Nanobody Recognition of an Actinomycete Lipoprotein: A Study in Single Substitutions

The target is a lipoprotein from Actinomycetes, possibly only one domain of it, and the binder is a nanobody. Structures and binding effects here are all computed, not measured, and may be mistaken.

Target sequence: MGVVSALVALVSGLTGCGSGARQCEELYATVIGAVDGVASVDAECSQQFGGGWERVDVHLATNDADGARTIGEEVLKAVAAEPDMEPLWATPRAYYLEDGTEATIGLRDLGFNGVPTVREVREHYGIEP

Starting nanobody: EVQLVESGGGLVQPGGSLRLSCAASDYPVSEMPFGWYRQAPGKGREFVAAIINPERINYADSVKGRFTISRDNSKNTVYLQMNSLRAEDTAVYYCAAVTLPPPAREYWGQGTQVTVSS

Folding the sequences together gives this model.
């Protein structure tokens, strides 16, 4: 979608893929991408299933597994602190080290039972955005 | 690669109950947003219920309080318990899932017929 796509992209951003999906994807990328140690963010948001779903994968700029745990916790806090994040949206599904292997950020060690929602992280750390 | 197989449809009288099952293969149901849709003759496919994760379950307004979606990870199966069935619930019911490793991919079952008739 080029500049004709930029004119069309404004229209496409308003019409195409459920009006908030691109904004959802951009918000995750902006918020998570600002965390030190994050190299890139792969976010996909959808309006399916009556209320949507979010998939967020984070690519880290380190091969240090302990560093990955620290960065992962900071990502969770950054997402929870952003007031435009909806309470039921997902936090990241997976984190990858620089070499592409999946990092373990220790969600159970942090006290979460699985991948938490934004609300669950807010409650866990007492964050009021 | 992911296959979804519905079962449990049939003919039932108004006020009756059915439980639909959707068995998944080759991917854990615990890792997929999962939903039920239905399509009545001559109509478009409409959303019924979804389980995104344990905290995030959605229902269409027309089925709230009557239908319950649930997941049994040990059987890799998602269920739709349908109570207090009405003639307007007559449709082919489809289960759908999305695998989340990129790119996200959408999978559908073949459908199971539910007919609510006296």
């Amino acid at each position: 979608m080029g500049v004709v796509s930029a004119l069309v992209a404004l229209v496409s951003g308003l019409t195409g893929c459920g009006s908030g999906a691109r904004q959802c994807e951009e918000l995750y990328a902006t918020v998570i991408g600002a965390v030190d140690g994050v190299a890139s963010v792969d976010a996909e948001c959808s309006q399916q299933f009556g209320g949507g779903w979010e998939r967020v994968d984070v690519h880290l700029a380190t091969n240090d597994a302990d560093g990955a745990r620290t960065i992962g916790e900071e990502v969770l806090k950054a997402v929870a602190a952003e007031p435009d994040m909806e309470p039921l949206w997902a936090t990241p599904r997976a984190y990858y080290l620089e070499d592409g292997t999946e990092a373990t950020i220790g969600l159970r060690d942090l006290g979460f039972n699985g991948v938490p929602t934004v609300r669950e992280v807010r409650e866990h750390y007492g964050i009021e955005p | 690669e992911v296959q979804l197989v519905e079962s449990g449809g049939g003919l039932v009288q108004p006020g009756g109950s059915l439980r639909l099952s959707c068995a998944a293969s080759d991917y854990p149901v615990s890792e997929m947003p999962f939903g039920w849709y239905r399509q009545a003759p001559g109509k478009g496919r409409e959303f019924v219920a979804a389980i995104i994760n344990p905290e995030r379950i959605n229902y269409a307004d027309s089925v709230k309080g009557r239908f319950t979606i649930s997941r049994d990870n040990s059987k890799n199966t998602v269920y739709l318990q349908m109570n207090s069935l009405r003639a307007e619930d007559t449709a082919v019911y489809y289960c759908a899932a999305v695998t989340l490793p990129p790119p996200a991919r959408e999978y559908w079952g073949q459908g199971t017929q539910v007919t609510v008739s006296s």

Numbering runs sequentially along each chain. The nanobody covers a patch of the target centred on two exposed aromatic residues, Phe49 and Trp53. Beside them lies a flexible, glycine-rich loop, Gly50 to Gly52, and around them a charged rim: Asp42, Glu44, Glu54 and Arg55 on strands, Arg93 on a loop, and Glu120 on a helix. In the starting model, the binder's Pro33 (CDR1), Ile52 (CDR2) and Val98 (CDR3) rest against both aromatics, while its Ala50 and Ala96 touch Phe49. Binder Arg56 reaches the glycine loop and Glu54, and binder Leu100 covers Trp53 and Arg55. The framework contributes too: the side chain of binder Tyr37 hydrogen-bonds to the backbone of Phe49. Each round below tests a substitution on the incumbent, the best design so far.

1. Round 1 makes the substitution Ile52Gly in CDR2. The isoleucine side chain lies against target Phe49 and Trp53. The variant ranks far lower, and the incumbent stays. The model no longer settles on a reliable placement, so no new contacts can be read. Glycine has no side chain to cover the two aromatics, which probably leaves a hole in the greasy centre.

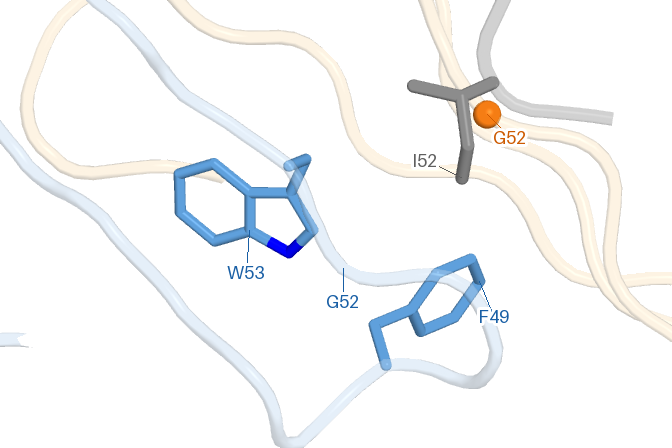
Close-up of Ile52Gly, with the old side chain gray, the new one orange, and target residues Phe49, Gly52 and Trp53 blue. These views use one predicted model apiece and draw its polar contacts as dashes; only those that persist from model to model count as bonds in the text.

2. Round 2 turns to the other end of CDR2 with Arg56Tyr. The arginine side chain hydrogen-bonds to the backbone of target Gly51, Gly52 and Leu88, forms a salt bridge with Glu54, and packs against Leu88. The change is predicted to be strongly deleterious and is not kept. The binding pose becomes uncertain. Tyrosine is neutral, so it cannot replace the salt bridge with Glu54, a likely part of the loss.

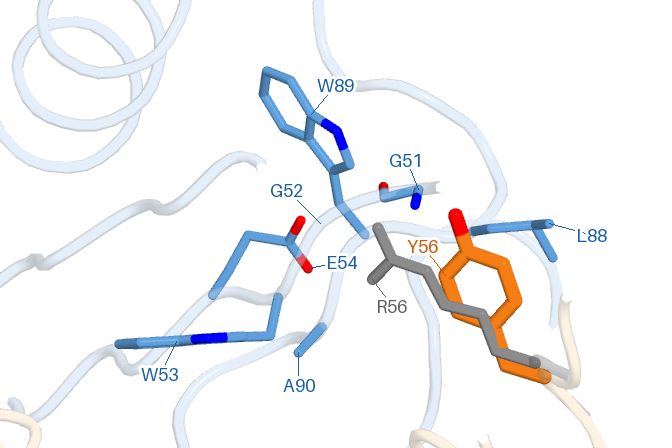
Close-up of Arg56Tyr, laid onto the earlier design's pose, with target residues Gly51, Gly52, Trp53, Glu54, Leu88, Trp89 and Ala90.

3. Round 3 moves to CDR3 with Val98Leu. Valine sits against target Phe49 and Trp53. Predicted affinity is much lower, and the incumbent is unchanged. No dependable arrangement of the interface emerges. Leucine is just as greasy but slightly larger, so the likeliest difficulty is room, not polarity.

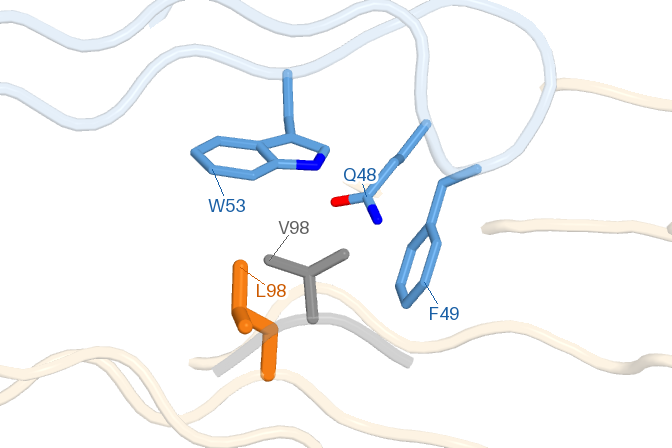
Close-up of Val98Leu beside target residues Gln48, Phe49 and Trp53.

4. Round 4 returns to binder position 56, this time with Arg56Leu. The incumbent's arginine still holds the glycine-loop backbone, Glu54 and Leu88. This variant scores far below the incumbent, which stays in place. Again the predicted pose cannot be trusted. Leucine could in principle suit target Leu88, but it has neither the charge nor the hydrogen-bonding groups of arginine, and that is probably what costs it.

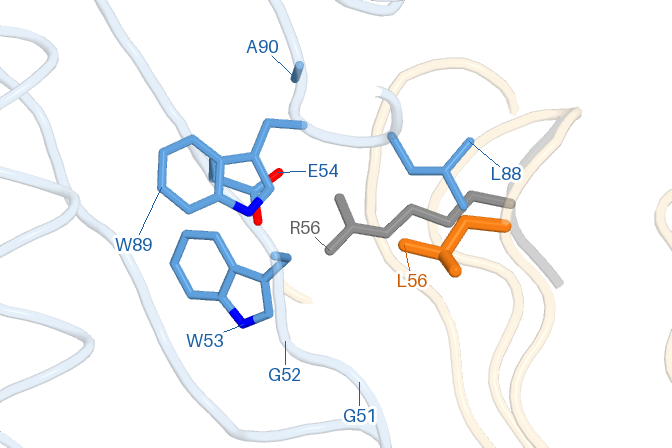
Close-up of Arg56Leu with target residues Gly51, Gly52, Trp53, Glu54, Leu88, Trp89 and Ala90.

5. Round 5 tries Ala50Phe, at the start of CDR2. The small alanine touches target Phe49. The variant ranks far lower and is dropped. The model offers no clear docking for it. An aromatic ring might seem a natural partner for Phe49, yet phenylalanine is much bulkier than alanine and probably crowds a close contact.

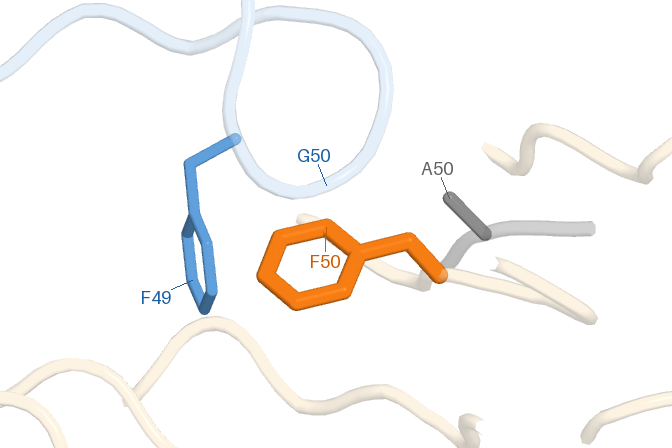
Close-up of Ala50Phe and target residues Phe49 and Gly50.

6. Round 6 brings in Gly35Thr in CDR1. Gly35 lies near target Phe49 but makes only marginal contact. The substitution is predicted to be strongly deleterious, so the incumbent remains. The placement of the variant is unreliable. Threonine adds a side chain where there was none, and the likely problem is bulk pressed toward Phe49.

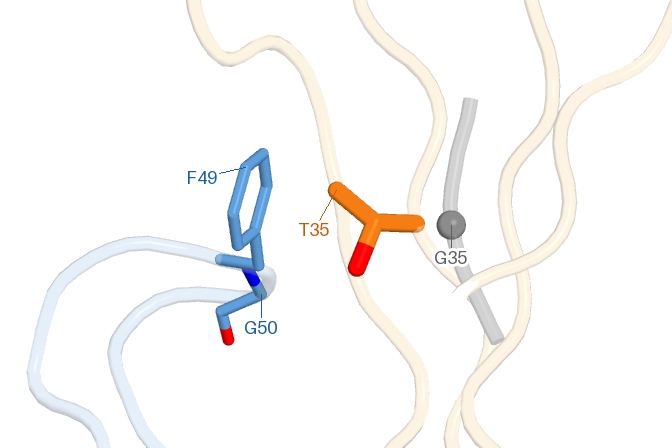
Close-up of Gly35Thr near target residues Phe49 and Gly50.

7. Round 7 substitutes Pro33Val, also in CDR1. Proline packs against target Phe49 and Trp53. Predicted affinity is lower, and the incumbent holds. Valine keeps both of those contacts, so the local picture does not account for the drop. Elsewhere, binder Leu100 loses its packing on Trp53, which may contribute.

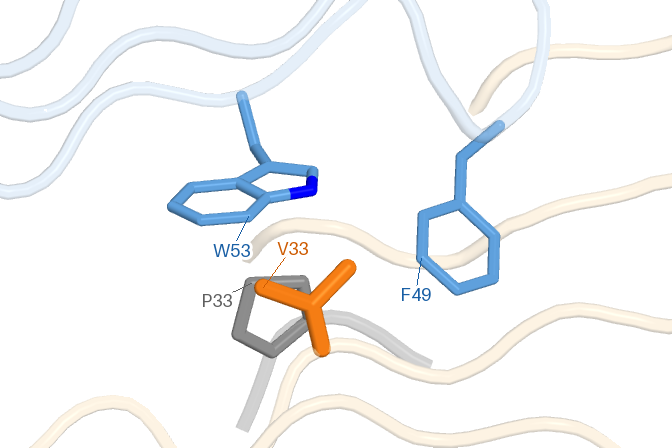
Close-up of Pro33Val with target residues Phe49 and Trp53.

8. Round 8 revisits binder position 52 with Ile52Leu. Isoleucine spans target Phe49 and Trp53. The variant scores below the incumbent and is not carried forward. Leucine keeps Trp53 but no longer packs on Phe49. The two side chains match in size and greasiness, so a difference in shape is the likelier cause.

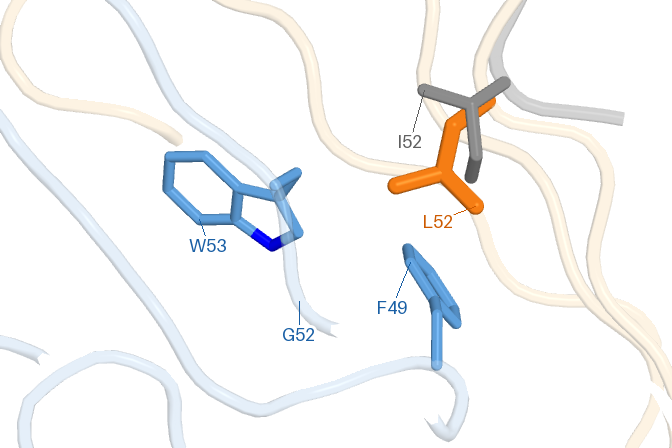
Close-up of Ile52Leu with target residues Phe49, Gly52 and Trp53.

9. Round 9 places an aromatic in CDR3 with Val98Tyr. As before, valine lies against target Phe49 and Trp53. The variant ranks far lower, leaving the incumbent as it was. The model finds no convincing pose. Tyrosine is much larger than valine, and as with leucine at this position, lack of space is the probable reason.

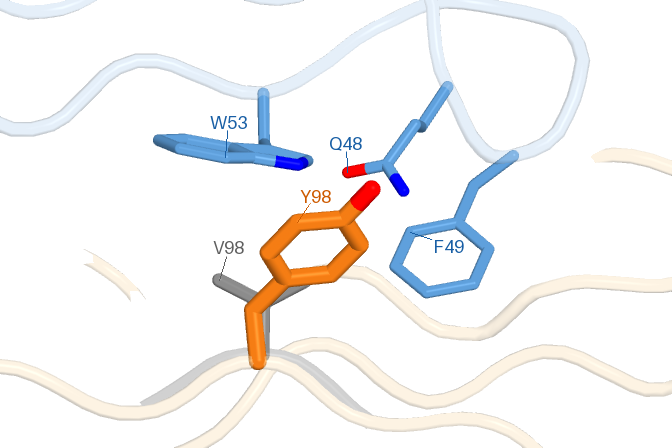
Close-up of Val98Tyr, laid onto the earlier design's pose, with target residues Gln48, Phe49 and Trp53.

10. Round 10 tests Pro102Ser, toward the tip of CDR3. Proline packs on target Arg55. The substitution is predicted to be beneficial, and the design carrying it becomes the new incumbent. Serine gives up the Arg55 packing and hydrogen-bonds to Asp42, while neighbouring binder Pro101 now packs on Arg93. A small polar side chain probably suits the acidic Asp42 better than proline does.

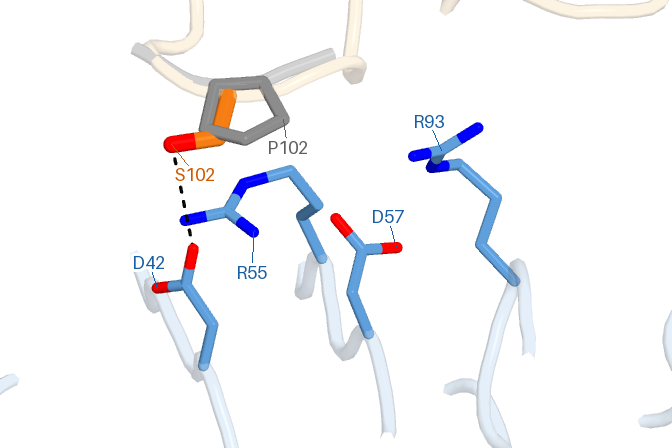
Close-up of Pro102Ser with target residues Asp42, Arg55, Asp57 and Arg93.

11. Round 11 changes the same position again, with Ser102Tyr. Serine hydrogen-bonds to target Asp42. The variant ranks lower, and serine stays. Tyrosine packs on Arg55 and loses the bond to Asp42. It too carries a hydroxyl, so polarity alone is not enough; its greater size probably keeps it from serine's arrangement.

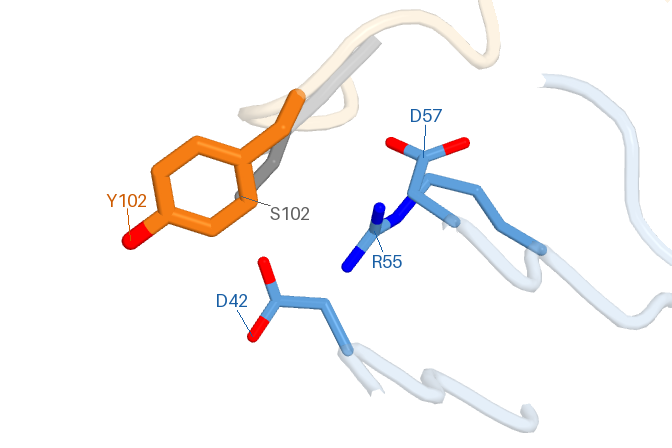
Close-up of Ser102Tyr with target residues Asp42, Arg55 and Asp57.

12. Round 12 makes the substitution Pro103Met, one residue further along CDR3. Pro103 has no lasting contact with the target. Predicted affinity is much lower, and the incumbent is retained. The predicted pose is no longer dependable. With so little contact to lose, the interface gives no direct explanation; an effect on the loop itself is possible.

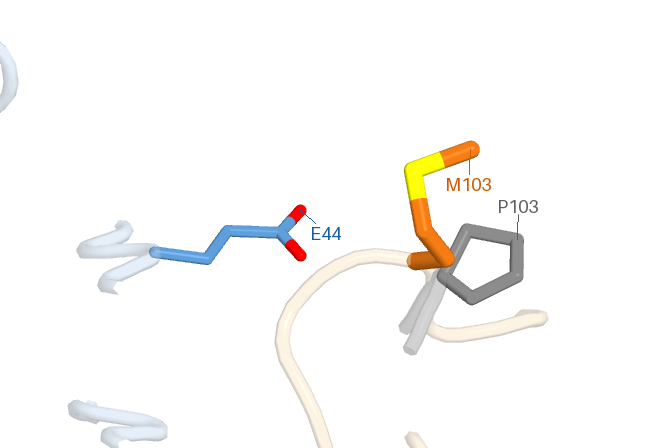
Close-up of Pro103Met, laid onto the earlier design's pose, with target residue Glu44.

13. Round 13 goes back to CDR2 with Ile52Val. In the incumbent, isoleucine now packs on target Phe49. The change is predicted to be roughly neutral, and the incumbent is kept. Valine packs on Trp53 instead, and binder Glu55 loses its packing on Leu88 and its hydrogen bond to Thr117. Valine is slightly smaller but still greasy, which probably lets it serve nearly as well.

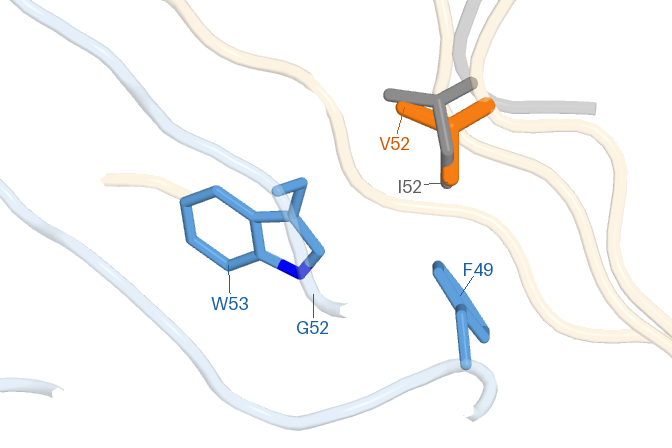
Close-up of Ile52Val with target residues Phe49, Gly52 and Trp53.

14. Round 14 introduces Leu100Ile in CDR3. Leucine packs on target Trp53 and Arg55, and its backbone hydrogen-bonds to Arg55. The variant scores below the incumbent and is set aside. Isoleucine packs on Arg55 and Arg93 but leaves Trp53, the backbone bond disappears, and binder Pro101 loses Arg93. As size and greasiness are matched, the poorer fit probably comes from shape.

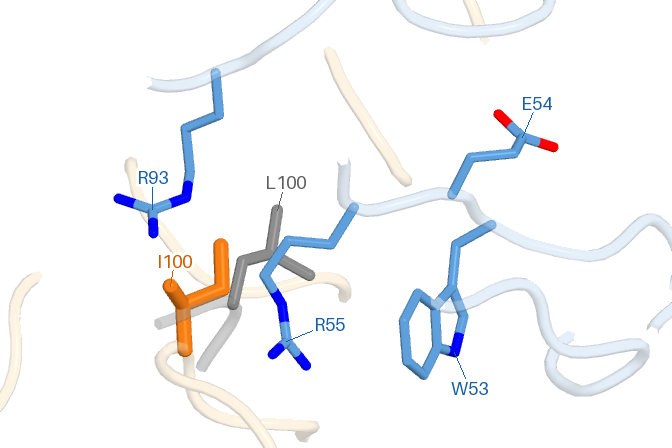
Close-up of Leu100Ile with target residues Trp53, Glu54, Arg55 and Arg93.

15. Round 15 tries Ala97Asn, at the base of CDR3. Alanine only grazes target Phe49. The variant ranks far lower, and the incumbent stands. No trustworthy pose results. Asparagine is both larger and more polar than alanine, a probable mismatch beside an aromatic ring, though the two effects cannot be separated here.

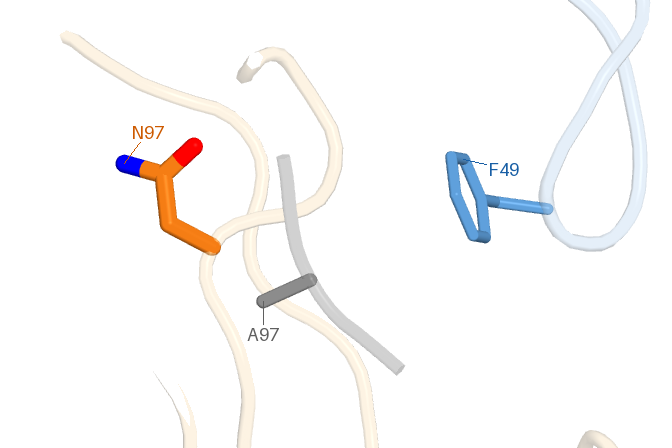
Close-up of Ala97Asn beside target residue Phe49.

16. Round 16 substitutes Pro101Gln. Proline packs on target Arg93. Predicted affinity is higher, and this design becomes the incumbent. The backbone of Gln101 now hydrogen-bonds to Arg55, while that of binder Leu100 switches from Arg55 to Arg93; binder Glu55 loses its bond to Thr117. Glutamine lacks proline's rigid ring, which probably helps the loop adopt these polar contacts.

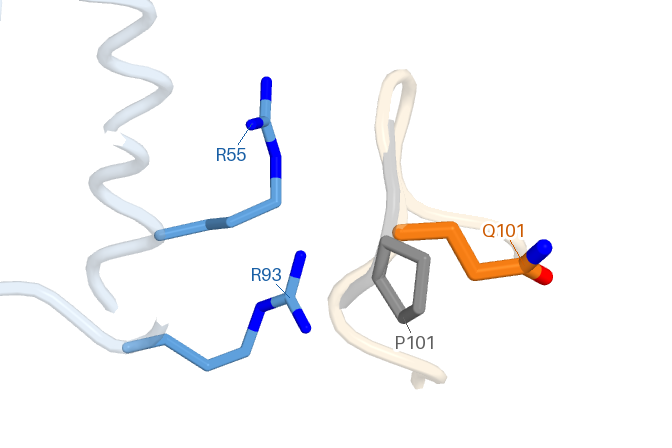
Close-up of Pro101Gln with target residues Arg55 and Arg93.

17. Round 17 tests Pro103Lys. Proline makes only fleeting contact with target Glu44. The variant ranks lower and is not adopted. Lysine comes no closer than a marginal approach to Glu44 and Arg55. The backbones of binder Gln101 and Ser102 gain bonds to Arg93 and Arg55, but Ser102 loses Asp42. Lysine's positive charge might favour Glu44, yet nearby Arg55 would repel it, perhaps offsetting any gain.

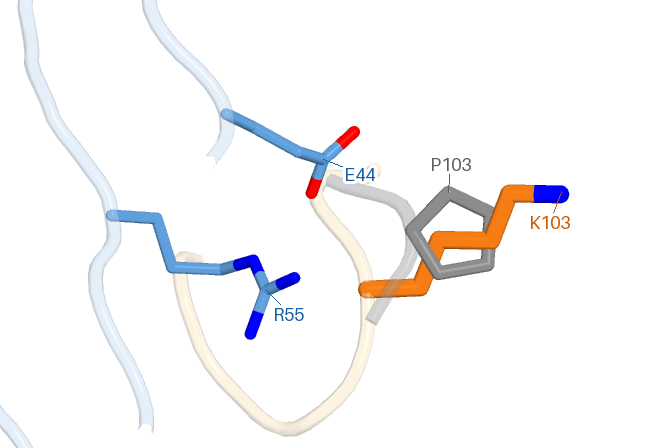
Close-up of Pro103Lys with target residues Glu44 and Arg55.

The best design is the starting nanobody with Pro102Ser + Pro101Gln, and it ranks far above the start.

Final nanobody: EVQLVESGGGLVQPGGSLRLSCAASDYPVSEMPFGWYRQAPGKGREFVAAIINPERINYADSVKGRFTISRDNSKNTVYLQMNSLRAEDTAVYYCAAVTLQSPAREYWGQGTQVTVSS

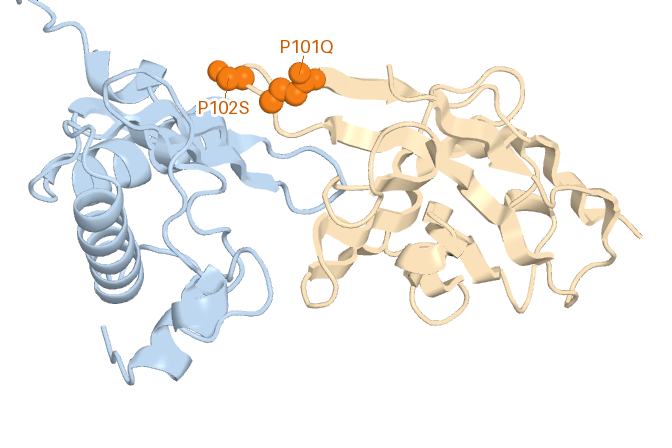
The whole final complex, with the target pale blue, the binder pale orange, and the side chains that differ from the start shown as orange spheres.

What this target wants, as far as the predictions go, is a compact greasy centre with a polar edge. Over Phe49 and Trp53, they favour a branched, greasy side chain at binder position 52, where isoleucine and valine are nearly equal, leucine is poorer and glycine far poorer. They favour valine at 98 and proline at 33, and small residues at 35, 50 and 97, where every larger replacement tried fares badly. Leucine at 100 is preferred to isoleucine, alongside its contact with Trp53.

At position 56, the predictions favour arginine, whose charge meets Glu54 and whose side chain also holds the glycine loop; neither tyrosine nor leucine replaces it. At the tip of CDR3, they favour serine at 102, facing Asp42, and glutamine at 101, where the new bond comes from the backbone. Proline is best kept at 103, although its contacts do not show why. The things to avoid are extra bulk against Phe49, loss of the positive charge near Glu54, and the assumption that a residue with little contact is free to change.